# Nanobody substitutions against a bacterial plasmid stabilization protein

An aspartate sits in a loop of the target, a bacterial plasmid stabilization protein, where it offers a binder both a negative charge and backbone groups for hydrogen bonding. Next to it are a tyrosine and a proline, and nearby strands add hydrophobic surface. All structures and binding outcomes here are computed, not measured in an assay.

Target sequence: MSNFRIFETDEFKKKLDKLSAKNRKLITSKLKDYVYPQLKENPFWGTNVKKLNEYDPDTWRYRMGKYRIFYSIGKEDDIIYILTIEARKDAYKKKG

Starting nanobody: QVQLVESGGGLVQPGGSLRLSCAASGRGGIPLAVNWVRQPPGKGLEWVSGILQLTGDKVYADSVEGRFTIIRDNDKKMVYLQMTSLKTEDTAVYYCAKDDLGLFGRGRELWSEGQGTQVTVSS

Here is the predicted structure of the unmutated complex.
């Protein structure tokens, strides 16, 4: 009953579409086979999961090789919102 | 419990420029995403622009792309909307709003609780 569901946002899908077809296939396969099953069981902690404490609402990062996936959790609807993906650590761009 | 307060509105002539400010206050963290929405006279809310604060990703409505720029300053907890080449149809009350889901007006309607800031573009 408390299984989480995955919702891929438009921004995430746009980022995937900008990748090469080869990389998009590899990432999509890893998401389906490893990442999403793990997150659906427990999106709050586990291997490759880190909570980012500076954001409201709470936001998490999943490390997937050279990629980082960022997500938030709608606690009242049990939906994991996949916000975006970055190929590098561009997510920590200079504030300014 | 982050509160957003808009400011910077005013009266400008067509073709003019204006910079709106969205100040975050309260004890919360950085809002995950912030949207600008506007309400033209006698009409409902219209999504204008959004930014994902985590990555700096920006999104614009077609009607403002190329004319408006959303800008973040996470150190000051500020988001700005730099508007240029203003048109009479840009006349509206502008609101900034938290976007807890990062959907940028594409999945759900967004609501603002602030008073907004009036922008009037008139000759």
């Amino acid at each position: 009953m408390s299984n989480f569901r995955i919702f891929e946002t438009d921004e995430f899908k746009k980022k995937l579409d900008k990748l090469s077809a080869k990389n998009r296939k590899l990432i999509t396969s890893k998401l389906k086979d490893y990442v999403y099953p793990q997150l659906k069981e427990n999106p709050f902690w586990g291997t490759n999961v880190k909570k980012l404490n500076e954001y409201d609402p709470d936001t998490w990062r999943y490390r997937m090789g050279k990629y980082r996936i960022f997500y938030s959790i709608g606690k009242e609807d049990d939906i994991i919102y996949i916000l975006t993906i970055e190929a590098r650590k561009d997510a920590y761009k200079k504030k300014g | 419990q982050v509160q957003l307060v808009e400011s910077g509105g005013g009266l400008v002539q067509p073709g003019g420029s204006l910079r709106l400010s969205c100040a975050a206050s309260g004890r919360g963290g950085i809002p995950l995403a912030v949207n600008w929405v506007r309400q033209p006279p006698g009409k409902g809310l219209e999504w204008v622009s959004g930014i994902l604060q985590l990555t700096g990703d920006k999104v614009y409505a077609d009607s403002v792309e190329g004319r408006f720029t959303i800008i973040r300053d996470n150190d000051k907890k500020m988001v700005y909307l730099q508007m240029t080449s203003l048109k009479t149809e840009d006349t509206a009350v502008y609101y900034c709003a938290k976007d807890d889901l990062g959907l940028f007006g594409r999945g759900r309607e967004l609501w603002s609780e602030g008073q907004g800031t009036q922008v009037t573009v008139s000759s």

Numbering is sequential along each chain, not by an antibody scheme, and substitutions are always in the binder. At the start, binder I30 and L32 hydrogen bond to the backbone of that aspartate, target D56, while binder K98 pairs with its charge. Each trial is compared with the baseline, the best design so far.

## Trial 1: I30->E

Binder I30, in the first binding loop, rests against target Y55 and forms backbone hydrogen bonds with target E54 and D56. Carrying I30->E, the binder is predicted to attach much less firmly, and the baseline stands. No reliable bound structure emerges. Glutamate probably gives up hydrophobic packing while bringing negative charge between two acidic residues.

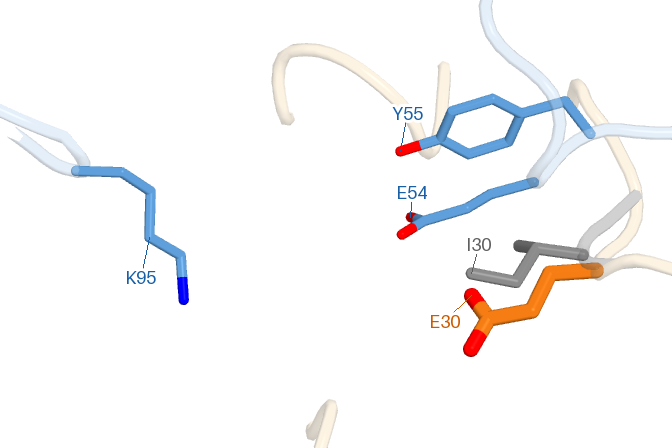
I30->E beside target E54, Y55 and K95, with the old side chain gray, the new one orange and target residues blue. Here and below, any dashes link polar atoms that lie close in one sampled model; some don't hold up in repeat predictions, and the text doesn't count them.

## Trial 2: P31->R, V59->R, D100->W

Binder P31 grazes target D56, while binder V59 and D100 meet target E11 and P57 respectively. Once these substitutions are introduced, the nanobody is expected to become a far weaker binder, so none is kept. Its placement is uncertain. Three larger side chains may crowd the interface, but their effects cannot be separated.

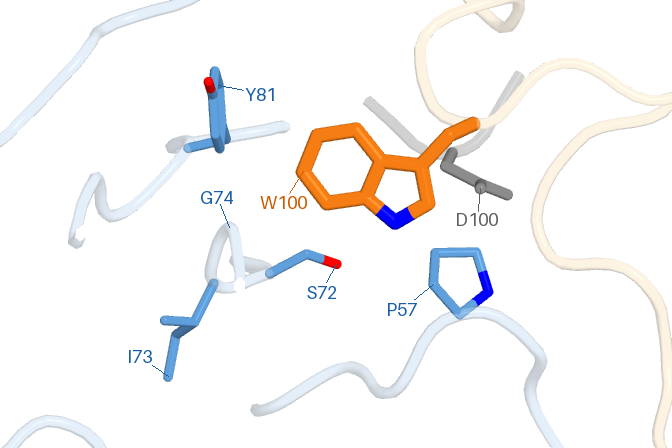
D100->W with target P57, S72, I73, G74 and Y81.

## Trial 3: L54->P, T55->V

In the binder's second loop, L54 contacts target L52, Y55 and F70, and T55 contacts target E86. When it comes to this pair, predicted binding stays about where it was, and the baseline is unchanged. Proline retains target Y55 and F70 but loses target L52, while valine reaches target F70, T84 and E86. The gains and losses may offset one another.

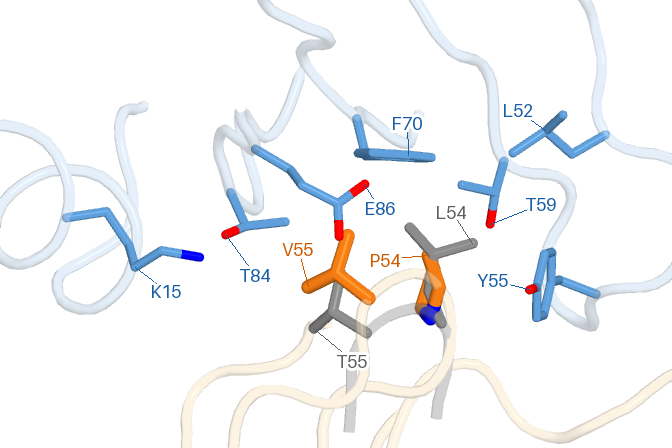
T55->V and L54->P with target K15, L52, Y55, T59, F70, T84 and E86.

## Trial 4: T55->A, L101->W

Binder T55 lies against target E86, and L101, in the binder's third loop, against target Y81. From what the model says, the pair likely has little effect on binding, and it is not adopted. Tryptophan spreads across target P57, S72, I73, G74 and Y81, whereas alanine only brushes target T84 and E86. Broader contact at one position may compensate for thinner contact at the other.

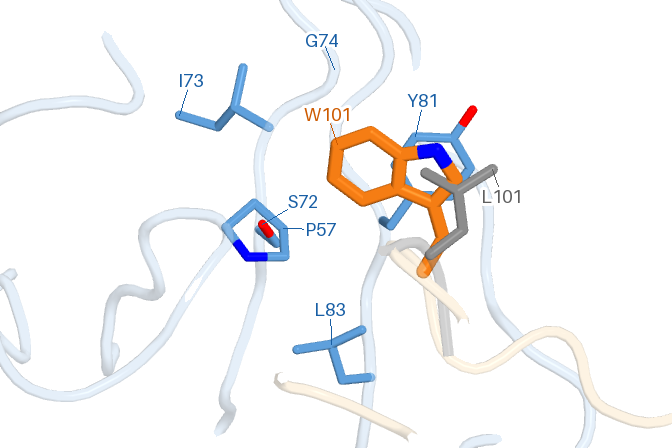
L101->W with target P57, S72, I73, G74, Y81 and L83.

## Trial 5: G29->A, L54->R, T55->A

Binder G29 skims target E54 and D56, binder L54 sits against target L52, Y55 and F70, and binder T55 meets target E86. As far as predicted binding goes, this combination is strongly detrimental and is dropped. The model settles on no dependable arrangement. Arginine's charge may suit the hydrophobic patch poorly, though it is not tested alone.

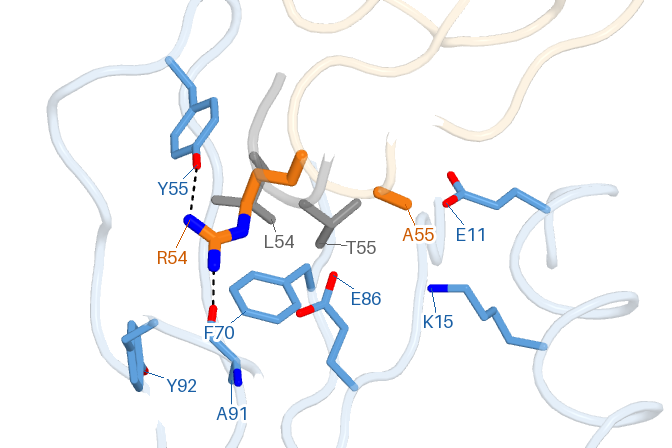
L54->R and T55->A with target E11, K15, Y55, F70, E86, A91 and Y92.

## Trial 6: G29->V, I30->Y, L101->Q

Binder G29 and I30 run along target E54 to D56, the glycine only lightly, and binder L101 touches target Y81. The binder is changed at all three positions, and what follows is a predicted impairment of binding. The baseline stays, and the new contacts are unclear. Added bulk may disturb the backbone pairing, and polar glutamine may be a poorer partner for an aromatic ring.

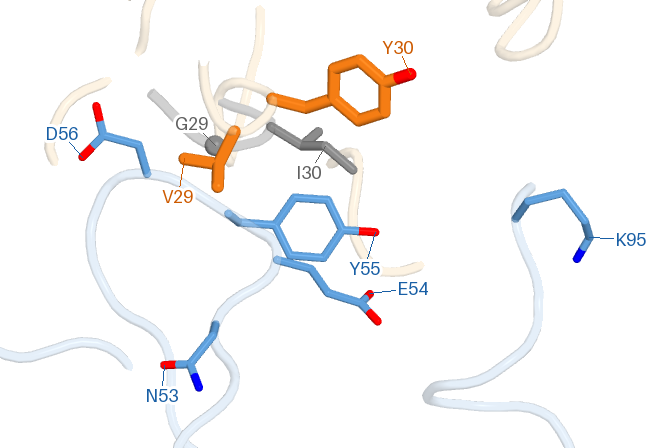
I30->Y and G29->V with target N53, E54, Y55, D56 and K95.

## Trial 7: G29->I, L52->N, D57->S

Binder G29 lightly touches target E54 and D56, and binder L52 rests on target T84. Binder D57 forms a salt bridge with target K15, close to the like charge of target E86. With these substitutions, the binder is modelled to attach far less firmly, and they are discarded. No trustworthy complex results, but removing both a hydrophobic contact and a charge pair is a plausible cause.

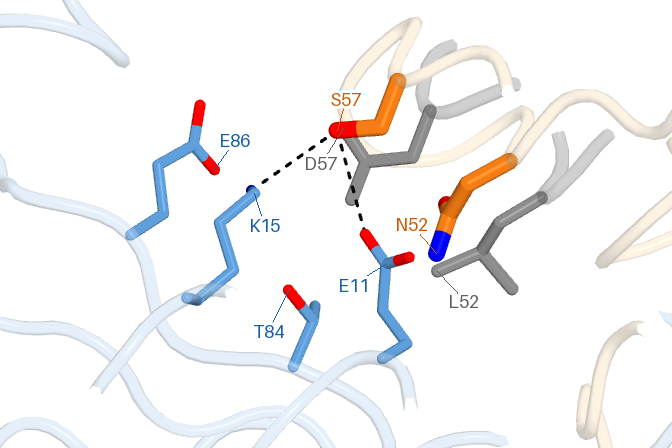
D57->S and L52->N with target E11, K15, T84 and E86.

## Trial 8: P31->E, T55->H, D100->K

Binder P31 makes marginal contact with target D56, while binder T55 and D100 lie against target E86 and P57. Once the three substitutions are in, the design becomes a much weaker binder in the prediction, leaving the baseline in place. Its binding geometry is unresolved. Glutamate near the acidic loop could be repelled, and losing proline could loosen the binder's own loop.

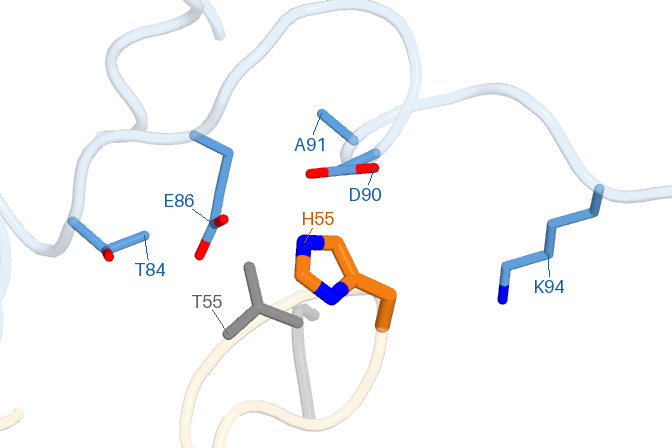
T55->H with target T84, E86, D90, A91 and K94.

## Trial 9: L32->F

Binder L32 pairs its backbone with target D56 and tucks its side chain against target P57 and L83. With L32->F, computed binding gets much worse, so leucine stays. The binder can no longer be placed with confidence. Both side chains are hydrophobic, which points to shape: a rigid ring may not fit without displacing the backbone.

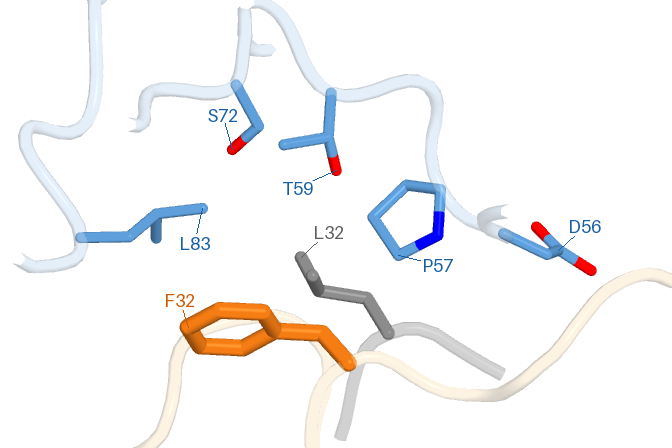
L32->F with target D56, P57, T59, S72 and L83.

## Trial 10: I30->Y, T55->Y

Binder I30 contacts target Y55 between its backbone bonds to target E54 and D56, and binder T55 contacts target E86. According to the model, the two tyrosines likely diminish binding greatly, and neither is retained. There is no credible bound structure to inspect. Both designs containing I30->Y lose ground, hinting at limited room, although each carries other substitutions.

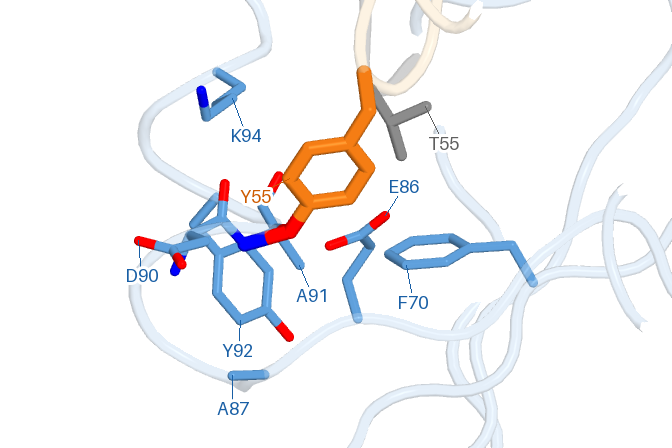
T55->Y with target F70, E86, A87, D90, A91, Y92 and K94.

## Trial 11: G29->K, Q53->M

Binder G29 scarcely reaches target E54 and D56, and binder Q53 just brushes target Y55. As far as binding the target goes, the pair is predicted to be beneficial, and it becomes the baseline. Lysine lies against target D56, while methionine remains marginal at target Y55. Binder L32 gains contact with target T59, and binder T55 with target T84. Positive charge plausibly complements the acidic loop, but methionine may also contribute.

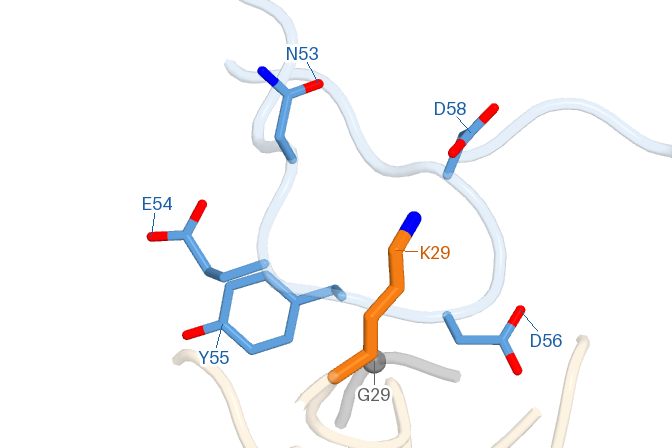
G29->K with target N53, E54, Y55, D56 and D58.

## Trial 12: L54->P

In the new baseline, binder L54 touches target Y55 and F70. The binder is changed by L54->P alone, and what follows is enhanced binding in the model, so proline is carried forward. It keeps both aromatic partners. Binder I30 now also presses on target E54, while target Y55 gains packing from binder M53 and a hydrogen bond from binder N74. Proline may shape the loop so that nearby residues fit better. The benefit seems to depend on context, since none appears alongside T55->V in trial 3.

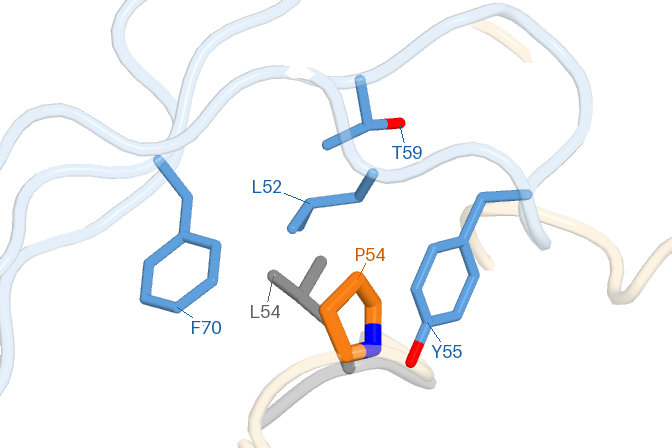
L54->P with target L52, Y55, T59 and F70.

## Trial 13: T55->V, L101->I, F104->I

Binder T55 now contacts target F70, T84 and E86, while binder L101 and F104 meet target Y81 and E11. Carrying all three substitutions, the binder is expected to attach more firmly, and this becomes the baseline.

Each new side chain keeps those partners, and binder I101 adds a backbone hydrogen bond to target S72. Binder V2 gains one to target D56, and binder D57 settles against target K15. Binder K98 loses its salt bridge, and binder M53 and V59 lose their packing on target Y55 and E11. Compact, branched hydrophobic residues may seat the loops better, though no single substitution can be credited.

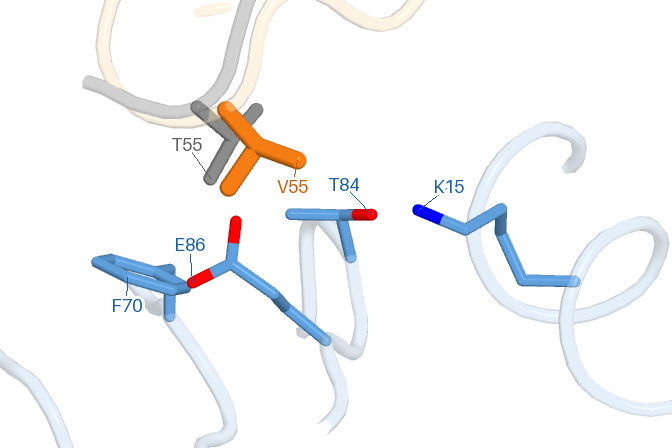
T55->V with target K15, F70, T84 and E86.

## Trial 14: K29->R, D100->V

Binder K29 hydrogen bonds to the backbone of target N53 and lies along target E54, Y55 and D56. Binder D100 only grazes target P57. When it comes to this pair, predicted binding gets worse, and the baseline holds. Arginine shifts the hydrogen bond to target Y55 and forms salt bridges with target D56 and D58, while valine stays peripheral. Binder V2 loses its hold on target D56, which may outweigh the new charge pairs.

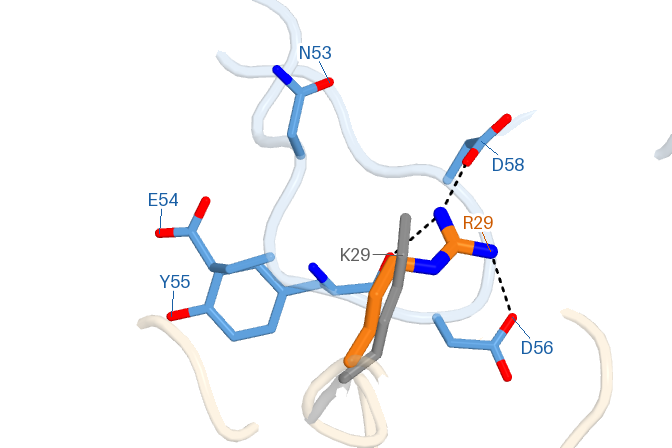
K29->R with target N53, E54, Y55, D56 and D58.

## Trial 15: M53->L, I104->T

Binder M53 makes slight contact with target Y55, and binder I104 rests on target E11. From what the model says, these substitutions likely diminish binding sharply, and both are rejected. Leucine remains marginal, and threonine hydrogen bonds to target E11. Binder L32 gains target Y55, but binder V2 releases target D56 and binder I30 loses packing against target E54. An indirect shift along the acidic loop may be responsible.

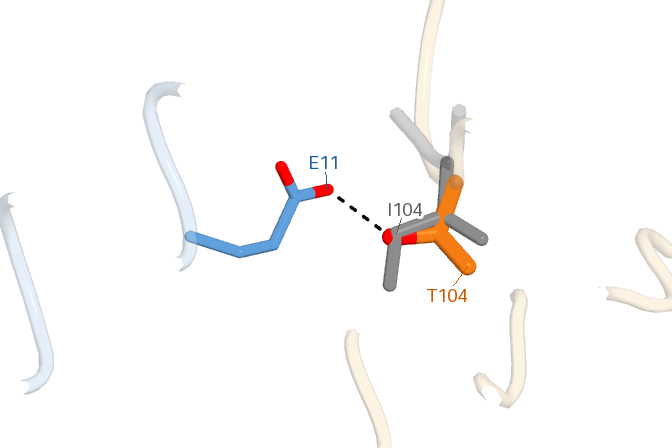
I104->T with target E11.

## Trial 16: K29->R, M53->V

Binder K29 spans target N53 to D56, while binder M53 hardly reaches target Y55. For modelled binding, this pair is highly detrimental, and the baseline remains. Arginine again bonds to the backbone of target Y55 and bridges to target D56 and D58. Valine contacts target Y55, and binder I30 loses packing against target E54. These contacts do not explain so large a decline.

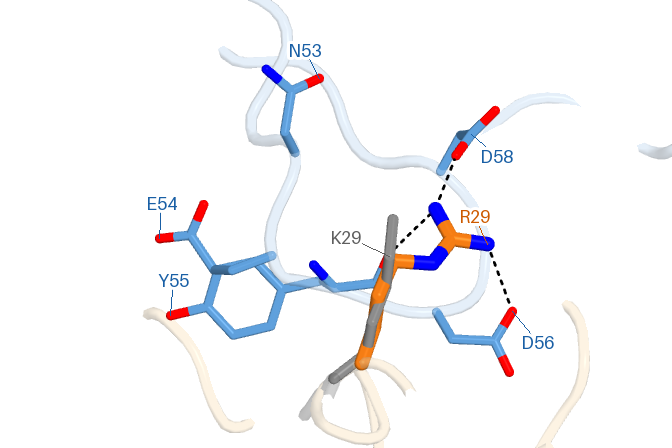
K29->R beside target N53, E54, Y55, D56 and D58.

## Trial 17: I30->L, V55->I, G102->A

Binder I30 pairs with the acidic loop's backbone and contacts target E54 and Y55. Binder V55 meets target F70, T84 and E86, and binder G102 skims target P57 and L83. As far as predicted binding goes, these substitutions are strongly detrimental and are not kept.

Leucine preserves the backbone pairing but loses packing against target E54, isoleucine keeps valine's partners, and alanine finds no stable contact. Binder M53 regains target Y55, yet the hydrogen bonds from binder V2, K29 and I101 disappear. Small changes in shape may therefore spread across the interface.

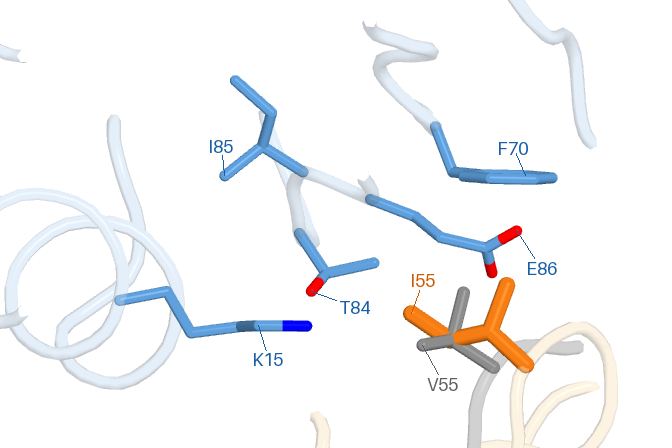
V55->I with target K15, F70, T84, I85 and E86.

## The resulting design

The overall best is the design from trial 13, carrying G29->K, Q53->M, L54->P, T55->V, L101->I and F104->I. It is predicted to bind far better than the starting nanobody, with a confidently modelled interface.

Final sequence: QVQLVESGGGLVQPGGSLRLSCAASGRGKIPLAVNWVRQPPGKGLEWVSGILMPVGDKVYADSVEGRFTIIRDNDKKMVYLQMTSLKTEDTAVYYCAKDDIGLIGRGRELWSEGQGTQVTVSS

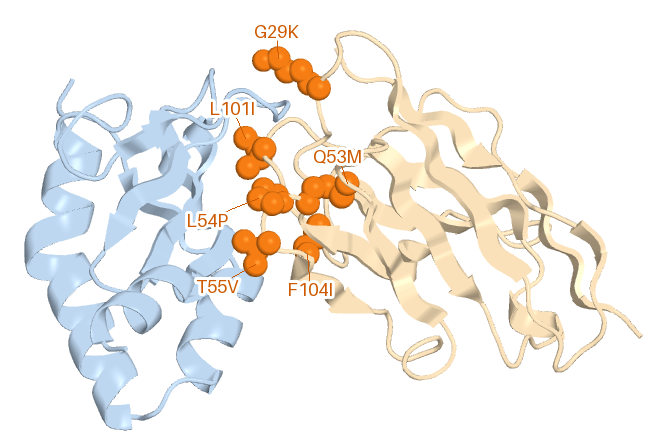
The whole final complex, with the target pale blue, the binder pale orange and side chains that differ from the start as orange spheres.

## What this target wants from a binder

The predictions favor backbone pairing with target E54 and D56 through binder I30 and L32, both aliphatic, supported by binder V2. Beside them, lysine at binder position 29 follows the acidic loop. It arrives together with binder M53, and every design that replaces either fares worse, always with a second substitution present.

Elsewhere, the predictions favor modest hydrophobic side chains. Binder P54 meets target Y55 and F70, binder V55 covers target F70, T84 and E86, and binder L52 meets target L83 and T84. Isoleucines at binder positions 101 and 104 rest on target Y81 and E11, and binder D57 supplies a negative charge for target K15.

The clearest things to avoid are glutamate at binder position 30 and phenylalanine at 32, each tested alone. Combinations with tyrosine at 30, arginine at 29 or 54, or a residue larger than valine or threonine at 55 are also disfavored, though the blame is less certain. Extra salt bridges or broader contact do not guarantee better predicted binding, which seems to depend more on a close fit along the target's D56 loop.